Changing an antibody against an SbsA Ig-like domain

The target was an SbsA Ig-like domain-containing protein from Chloroflexota, possibly just one domain of it. Its site was a patch of loops and neighbouring strands, rich in acidic and hydroxyl-bearing side chains. All structures and outcomes here were computed, not measured, with effects on binding predicted by evaluating modelled interfaces.

The target sequence was: MARNQVTPTSGLSTSENSETATFTVALATVPEFAVDVAITSLDVTEGLVRIPSGTSASSLTLSFAADISALTPQTVVVAGQSYDVGTEPAGTVYTVQVGSVSSSDTGYAAIDPDNIVATNLDFP

The starting antibody Fv was: VH: QVQLKESGPGLVAPSQSLSITCTVSGFDISKYVFNWVRQPPEKGLEWLGMINLDGKPRYNSALKSRLSITKDNSKSQVFLKMNSLQTDDTARYYCAMDKNFRGFRYWGQGTLVTVSA VL: NIMMTQSPSSLAVSAGEKVTMSCKSSQSLLRLDDGENLLAWYQQKPGQSPKLLIYWASNRHSGVPDRFTGSGSGTDFTLTINSVQTEDLAVYYCHQQYRGSTFGGGTKLEIK

A model of the two together, with the target as the first chain:
Amino acid sequence: MARNQVTPTSGLSTSENSETATFTVALATVPEFAVDVAITSLDVTEGLVRIPSGTSASSLTLSFAADISALTPQTVVVAGQSYDVGTEPAGTVYTVQVGSVSSSDTGYAAIDPDNIVATNLDFP
Amino acid sequence: QVQLKESGPGLVAPSQSLSITCTVSGFDISKYVFNWVRQPPEKGLEWLGMINLDGKPRYNSALKSRLSITKDNSKSQVFLKMNSLQTDDTARYYCAMDKNFRGFRYWGQGTLVTVSA
Amino acid sequence: NIMMTQSPSSLAVSAGEKVTMSCKSSQSLLRLDDGENLLAWYQQKPGQSPKLLIYWASNRHSGVPDRFTGSGSGTDFTLTINSVQTEDLAVYYCHQQYRGSTFGGGTKLEIK
Repeated sequence: MARNQVTPTSGLSTSENSETATFTVALATVPEFAVDVAITSLDVTEGLVRIPSGTSASSLTLSFAADISALTPQTVVVAGQSYDVGTEPAGTVYTVQVGSVSSSDTGYAAIDPDNIVATNLDFP
Repeated sequence: QVQLKESGPGLVAPSQSLSITCTVSGFDISKYVFNWVRQPPEKGLEWLGMINLDGKPRYNSALKSRLSITKDNSKSQVFLKMNSLQTDDTARYYCAMDKNFRGFRYWGQGTLVTVSA
Repeated sequence: NIMMTQSPSSLAVSAGEKVTMSCKSSQSLLRLDDGENLLAWYQQKPGQSPKLLIYWASNRHSGVPDRFTGSGSGTDFTLTINSVQTEDLAVYYCHQQYRGSTFGGGTKLEIK
């Protein structure tokens, strides 16, 4: 069955002091065609996304070839931002979305996005 | 190709509210951040606020109590509401698009709002 | 809030001359997670909307002539126009996006 394997989907913690969190994405099956998975931060004032050595952005694309390598996890870094300095001791919750999926593989193209929950910590 | 166009009331009496609509063509607004900026005649630029991809706004702290920014992704529209206008709110109001904090690449032509009795 | 100070407030030069203008922020604009300075420069010609010139301190936006150069880091930033053209008559604004969004007061460039 075509699906993304996202690990973890909650409990990620970032901070306004540039502390990061990570999650991984893999495909659950070898696809018939290459699969592109968009990763998007829904609140850019709290967090951005990047590959481990890349530049932070509101979104990025993970590419999976139509072979066994698609089962190997790829790492996404979630980087906390200082844009909106809050006073909430428990931090601000935000969502990183995995998907939409772009592919000629109709099984993967039909997958609904997954939501990943992160918290950006801010210290008064 | 990509266009942002502001439409607003032109003339507003003091103490009334301002509503401006930014209509966007050429891309899917659910994937970008939109900002409101104003410029009083012969003066500099002042950032008013922005709206996140998920629809949560952020505001200039000095103006926060008077501002409301919303959007309708299905209509490709971003909205600015400002309450309790005074004459020093007279300005050209712009919407502008941001991606990745790389500055505002696309700006509307702006709409002039004059606050006068 | 981060304050942005531009200098000079205005200047006049002849076509072909080199122009340098300063933008200083009250706090560092360096984003530590990837090392980018969140500082942009805009050109606003009379009667027009602002136009992005430089982003992240030193990257020219697409279509911007290479006579425009951004430099600096942290709190001190410079926009340089190596050989000013008559069409460069404008007000130039710097803009930070590190903590909220703040524009500088502008530098007005006139051509003699």

H: and L: mark heavy- and light-chain residues, numbered sequentially along each chain, and target residues have no prefix. At the start, CDR-H2 lay along Leu42 to Glu46, CDR-L3 ran beside Ser82 to Val85, and CDR-H3 and CDR-L1 reached Thr55 to Ser58. Each variant was built on the best design so far, the working design, and compared with it.

The first variant had leucine in place of H:Asn52, which hydrogen-bonded to Asp43 and the Val44 backbone, and glutamate in place of L:Arg99, which rested on Val85. Computed binding went down sharply. No reliable pose emerged. Leucine cannot make asparagine's side-chain bonds, and an acidic surface may have repelled the glutamate.

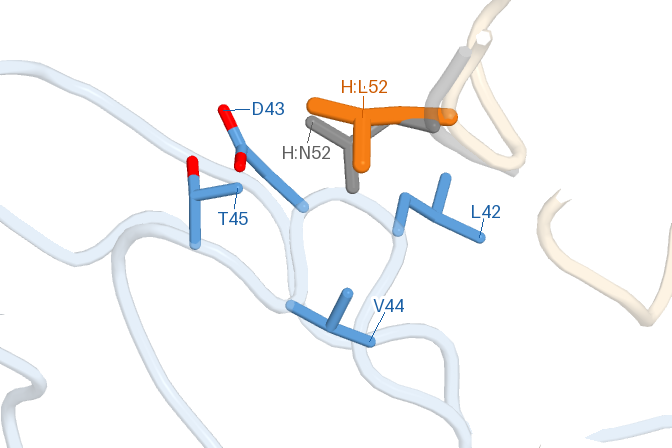
Leucine in place of H:Asn52 near Asp43 and Val44, with old side chains gray, new ones orange and target residues blue. Each close-up shows one of several predicted models, with close polar atoms joined by dashes; some don't hold up in repeat predictions, and the text doesn't count them.

Next came leucine in place of L:Asp34, which touched Thr55 and bonded to the Ser56 backbone, histidine in place of L:Arg99, on Val85, and arginine in place of L:Ser101, which grazed Tyr83. The set was predicted to be very harmful. The model could not place the antibody with confidence, leaving the cause unclear.

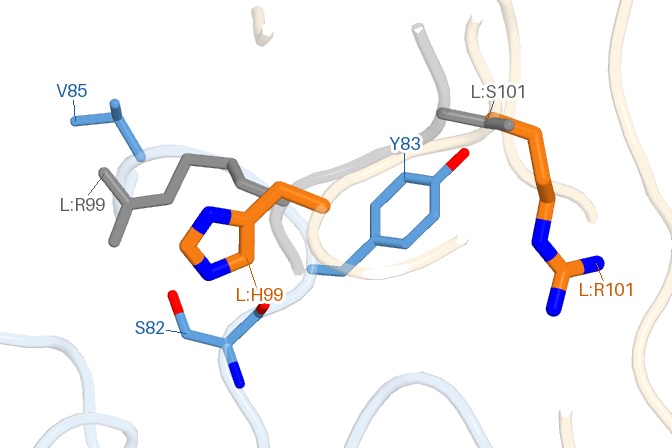
Histidine in place of L:Arg99 and arginine in place of L:Ser101, with Ser82, Tyr83 and Val85.

Another variant put asparagine in place of L:Arg99 and methionine in place of L:Ser101, again beside Val85 and Tyr83. It underperformed in silico. Both newcomers packed against Tyr83, and asparagine bonded to the Ser82 backbone, but its position no longer reached Val85. Arginine's length and charge may have been missed.

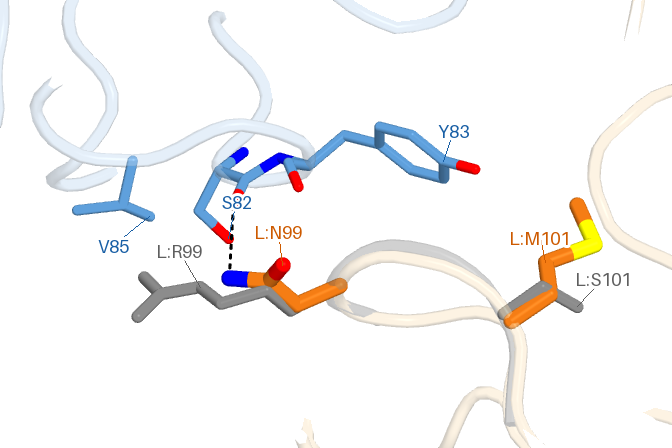
Asparagine in place of L:Arg99 and methionine in place of L:Ser101, with Ser82, Tyr83 and Val85.

H:Asp54 lay against Leu42, bonding backbone to backbone, close to the like-charged Asp43. Leucine in place of this aspartate came with isoleucine in place of L:Leu32, which brushed Ser18. The pair was predicted to weaken binding greatly, and the pose became uncertain. Despite its awkward charge, the aspartate perhaps helped shape CDR-H2.

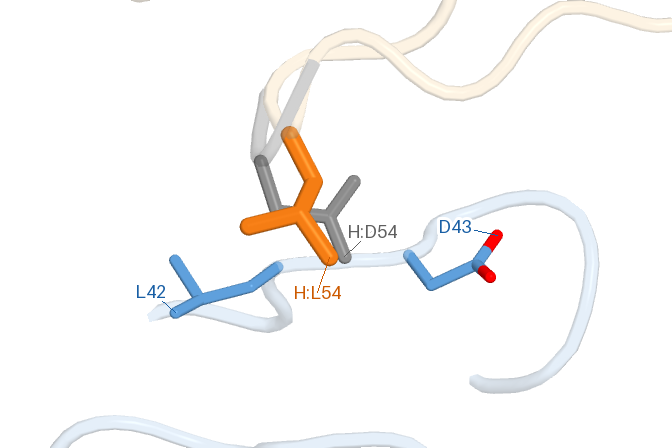
Leucine in place of H:Asp54, with Leu42 and Asp43.

Isoleucine in place of L:Leu32, near Ser18, was then paired with threonine in place of H:Leu53, which leaned on Leu42. Computed binding went down. Isoleucine still only skimmed Ser18, while threonine traded the packing for a hydrogen bond to the Leu42 backbone. That may have been a poor exchange for a hydrophobic contact.

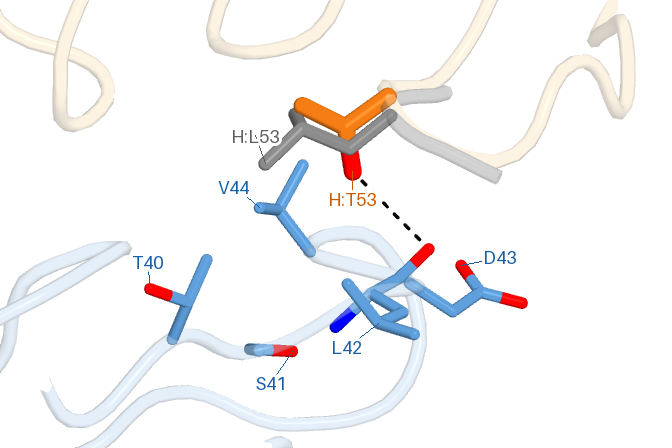
Threonine in place of H:Leu53, with the target from Thr40 to Val44.

The next mutations were phenylalanine in place of H:Val33, which scarcely reached Val44, and glutamate in place of H:Lys99, at the edge of Ser58 and Ser59. Together they were predicted to be helpful, and this became the working design. The ring settled against Val44, while glutamate found no lasting partner. Filling space beside Val44 was a plausible explanation, though neither mutation was tried alone.

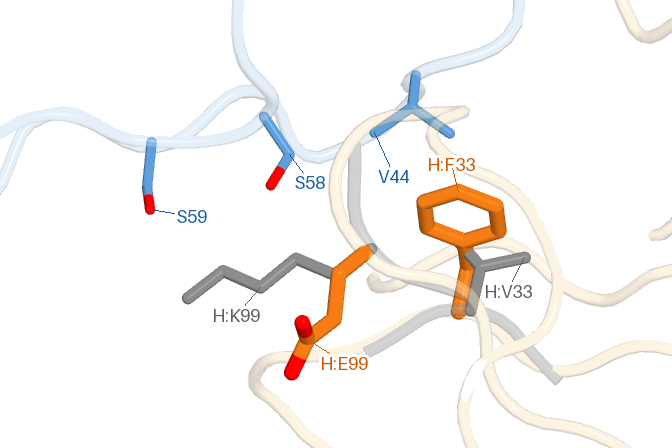
Phenylalanine in place of H:Val33 and glutamate in place of H:Lys99, with Val44, Ser58 and Ser59.

Then came isoleucine in place of H:Phe101, which touched Val44, Leu48 and Tyr83; phenylalanine in place of L:Tyr98, whose backbone bonded to Ser82 and Tyr83; and proline in place of L:Ser101, just within reach of Tyr83. The variant outperformed the working design in silico and replaced it. Isoleucine gave up only Leu48, phenylalanine kept the backbone bonds, and proline packed on Tyr83. L:Arg99 gained contacts with Ser82 and the Asp84 backbone, so a stiffer, better seated CDR-L3 may have contributed.

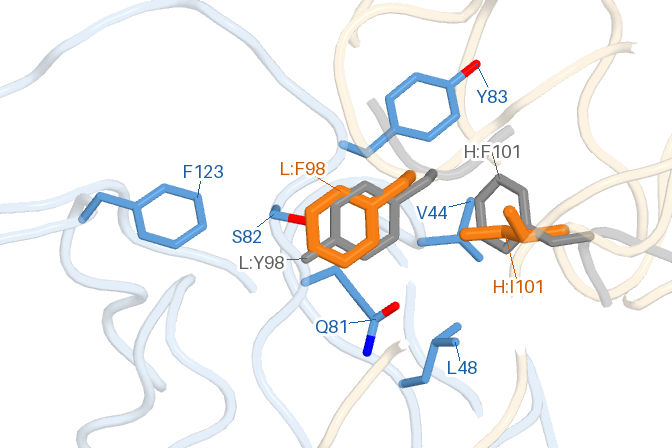
Isoleucine in place of H:Phe101 and phenylalanine in place of L:Tyr98, with Val44, Leu48, Ser82 and Tyr83.

Asparagine in place of H:Asp54, beside Leu42 and Asp43, was combined with two reversals: tyrosine in place of L:Phe98, along Ser82 and Tyr83, and serine in place of L:Pro101, on Tyr83. Computed binding went down steeply. Asparagine held on to Leu42 and tyrosine kept the backbone bonds, but serine hardly met Tyr83, and H:Lys56 lost its salt bridge to Asp43. Either loss could have outweighed the relief of charge repulsion.

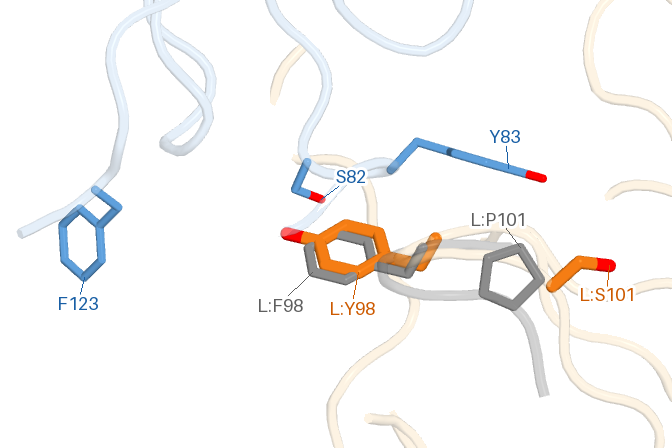
Tyrosine in place of L:Phe98 and serine in place of L:Pro101, with Ser82, Tyr83 and Phe123.

H:Arg58 formed salt bridges with Asp43, Glu46 and Asp84 and hydrogen-bonded to Thr45. Tyrosine in place of it was joined by aspartate in place of H:Leu53, on Leu42, and leucine in place of L:Phe98, on Ser82. These were predicted to be severely harmful. There was no dependable pose, but removing a positive charge and adding a negative one probably suited this acidic patch badly.

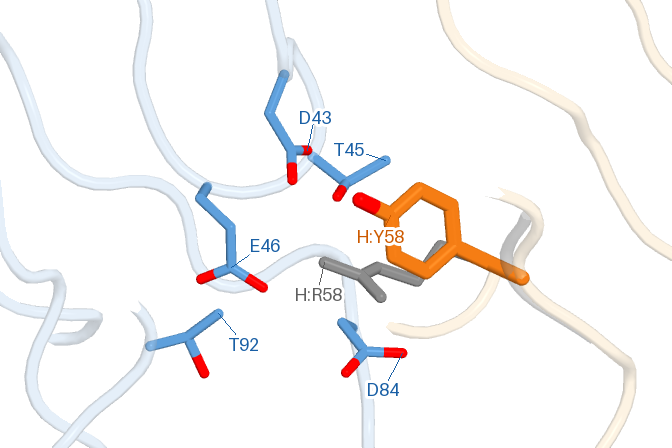
Tyrosine in place of H:Arg58, laid onto the earlier design's pose, with Asp43, Thr45, Glu46 and Asp84.

A further variant had phenylalanine in place of both H:Asn52, the partner of Asp43 and Val44, and H:Arg58, amid the acidic cluster, plus asparagine in place of L:Asp34, at Thr55 and Ser56. It underperformed badly in silico, with no convincing placement. The rings could replace neither hydrogen bonds nor salt bridges, which likely mattered.

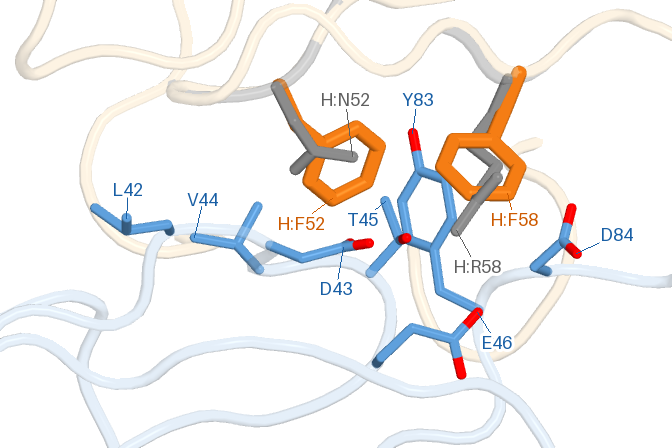
Phenylalanine in place of H:Asn52 and H:Arg58, laid onto the earlier design's pose, with Asp43, Val44, Glu46 and Asp84.

Tyrosine in place of the salt-bridging H:Arg58 returned, now with isoleucine in place of L:Asp34 and serine in place of L:Trp56, both of which had touched Thr55. The combination was predicted to weaken binding considerably. Tyrosine lay against Thr45, Tyr83 and Asp84, and both light-chain positions let go of Thr55. Packing apparently could not make up for the missing charge and contacts.

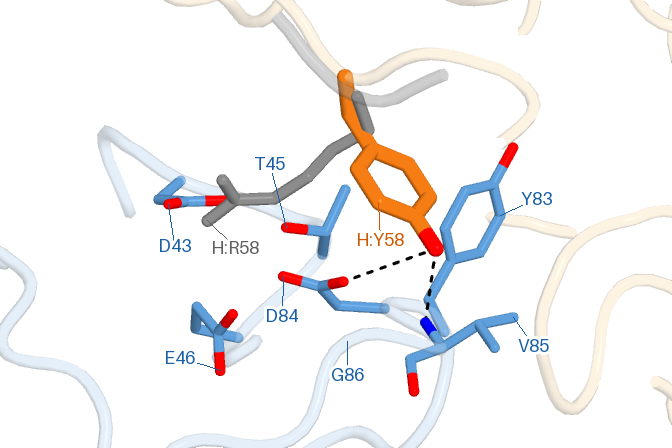
Tyrosine in place of H:Arg58, with Asp43, Thr45, Glu46, Tyr83 and Asp84.

Histidine in place of H:Met50, which covered Thr45 and Tyr83, came with leucine in place of L:Arg99, which by now formed a salt bridge with Glu16 and bonded to the Ser82 and Asp84 backbones. Computed binding went down a long way. Histidine kept the packing and bonded to Thr45, but leucine retained only Val85. Losing arginine's polar network seemed the likelier cause.

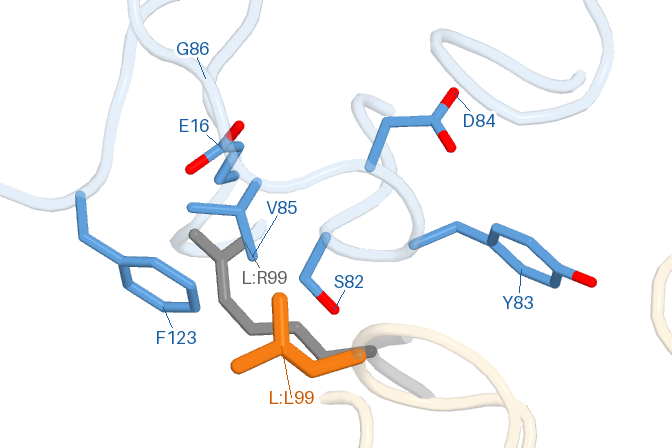
Leucine in place of L:Arg99, with Glu16, Ser82, Asp84 and Val85.

Next were arginine in place of H:Asp54, on Leu42; leucine in place of H:Arg58, among the carboxylates; and tyrosine in place of L:Phe98, along Ser82 and Tyr83. They were predicted to be harmful. Tyrosine preserved the old contacts. The new arginine paired with Asp43 and bonded to Thr95 but left Leu42, while leucine merely touched Tyr83 and Asp84. The relocated charge probably could not stand in for one that also reached Glu46 and Asp84.

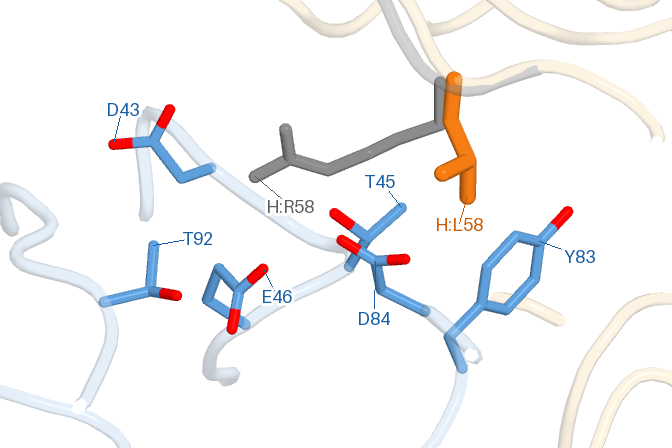
Leucine in place of H:Arg58, with Asp43, Glu46, Tyr83 and Asp84.

Leucine in place of H:Phe33, on Val44, was tried with serine in place of L:Asp34, against Thr55 and Ser56. This variant underperformed in silico. Leucine still met Val44, but serine only grazed Ser56, and L:Asp33 lost its bond to that residue. A looser CDR-L1 may have been responsible.

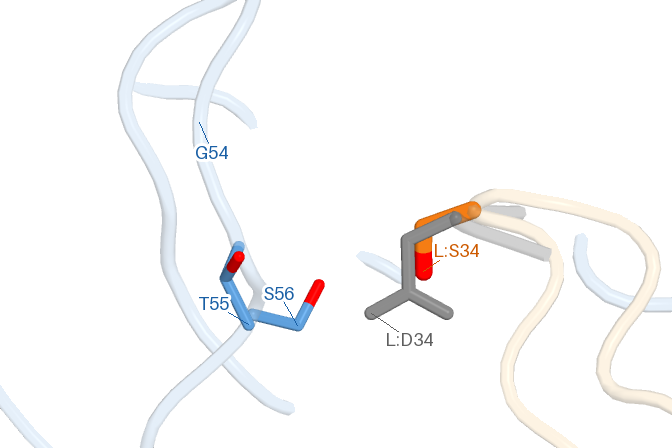
Serine in place of L:Asp34, with Gly54, Thr55 and Ser56.

In CDR-H3 came methionine in place of H:Asn100, which touched Ala57 and hydrogen-bonded to Ser58, and leucine in place of H:Ile101, between Val44 and Tyr83. The two were predicted to weaken binding markedly. Methionine kept only Ala57, and leucine only Tyr83. The result suggested a need for a polar partner at Ser58, isoleucine's particular branching, or both.

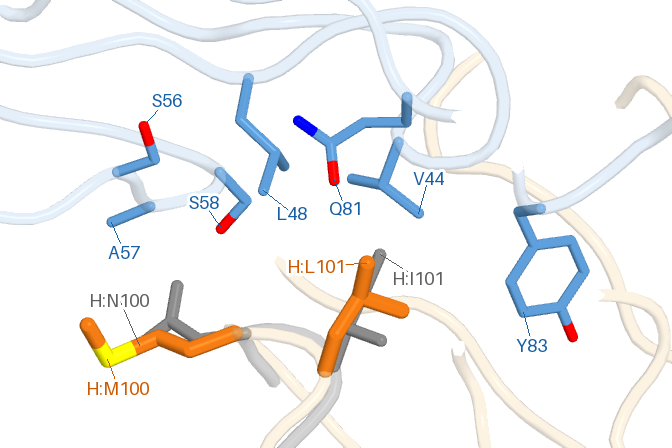
Methionine in place of H:Asn100 and leucine in place of H:Ile101, with Val44, Ala57, Ser58 and Tyr83.

Arginine in place of H:Lys56, which engaged Asp43 and the Val93 backbone, accompanied leucine in place of L:Gly100, backbone-bonded to Tyr83. The pair was predicted to be harmless, with no clear gain, and the working design stayed. Arginine reproduced lysine's contacts. Leucine kept the backbone bond and packed on Tyr83 and Asp84, but L:Arg99 lost Glu16, so the effects may have cancelled.

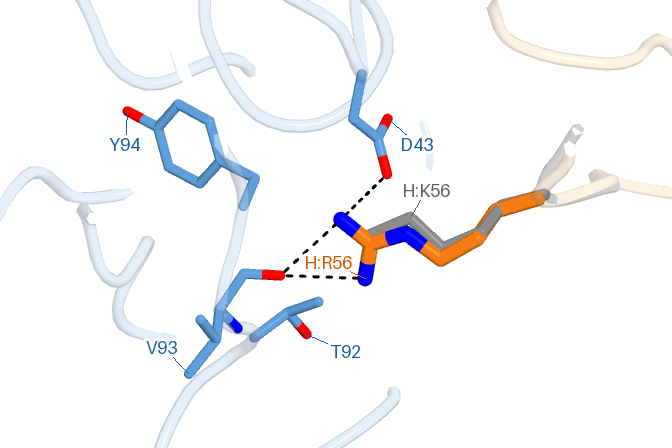
Arginine in place of H:Lys56, with Asp43, Thr92, Val93 and Tyr94.

Arginine in place of L:Leu38, which had no stable target contact, was combined with tyrosine in place of L:Phe98, along Ser82 and Tyr83. Computed binding went up, and the variant became the working design. Arginine hydrogen-bonded to Gln81, and tyrosine kept the backbone bonds. Nearby, L:Arg31 exchanged its bond to Gln81 for bonds to Ser18 and the Glu16 backbone, H:Arg102 reached the Ser56 backbone, and L:Asp33 lost bonds to Arg50 and Ser56. The rearranged polar network may explain the gain, though neither mutation was isolated.

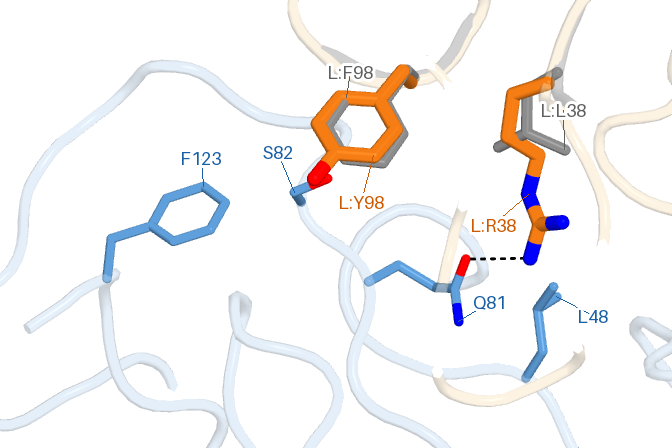
Arginine in place of L:Leu38 and tyrosine in place of L:Phe98, with Leu48, Gln81, Ser82 and Phe123.

That design was the best overall, with a confidently modelled interface and predicted binding far stronger than at the start. It carried H:Phe33, H:Glu99, H:Ile101, L:Arg38 and L:Pro101, with L:Tyr98 restored.

Its sequence was: VH: QVQLKESGPGLVAPSQSLSITCTVSGFDISKYFFNWVRQPPEKGLEWLGMINLDGKPRYNSALKSRLSITKDNSKSQVFLKMNSLQTDDTARYYCAMDENIRGFRYWGQGTLVTVSA VL: NIMMTQSPSSLAVSAGEKVTMSCKSSQSLLRLDDGENRLAWYQQKPGQSPKLLIYWASNRHSGVPDRFTGSGSGTDFTLTINSVQTEDLAVYYCHQQYRGPTFGGGTKLEIK

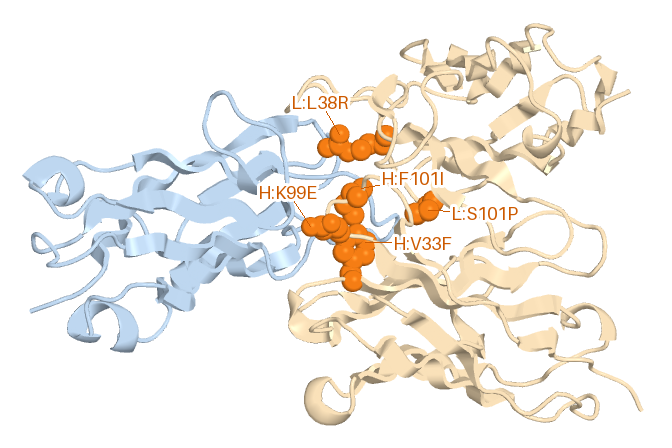
The final complex, with the target pale blue, the binder pale orange and side chains that differ from the start as orange spheres.

Although mutations always came in groups, the predictions favored a consistent pattern. The acidic residues called for long, positive side chains: H:Arg58 for Asp43, Glu46 and Asp84, lysine or arginine at H:56 for Asp43, and L:Arg99 for Glu16. Leu42, Val44 and Tyr83 suited hydrophobic partners, namely H:Leu53, H:Phe33, H:Met50, H:Ile101 and L:Pro101. Hydrogen bonds came from H:Asn52 at Asp43 and Val44, H:Asn100 at Ser58, L:Asp34 at Ser56 and L:Arg38 at Gln81. Along Ser82 and Tyr83, CDR-L3 bonded through its backbone, with either tyrosine or phenylalanine at L:98.

The predictions argued against replacing H:Arg58 or L:Arg99, trading the hydrogen-bonding side chains for greasy ones, or removing H:Asp54 merely because it sat beside another negative charge.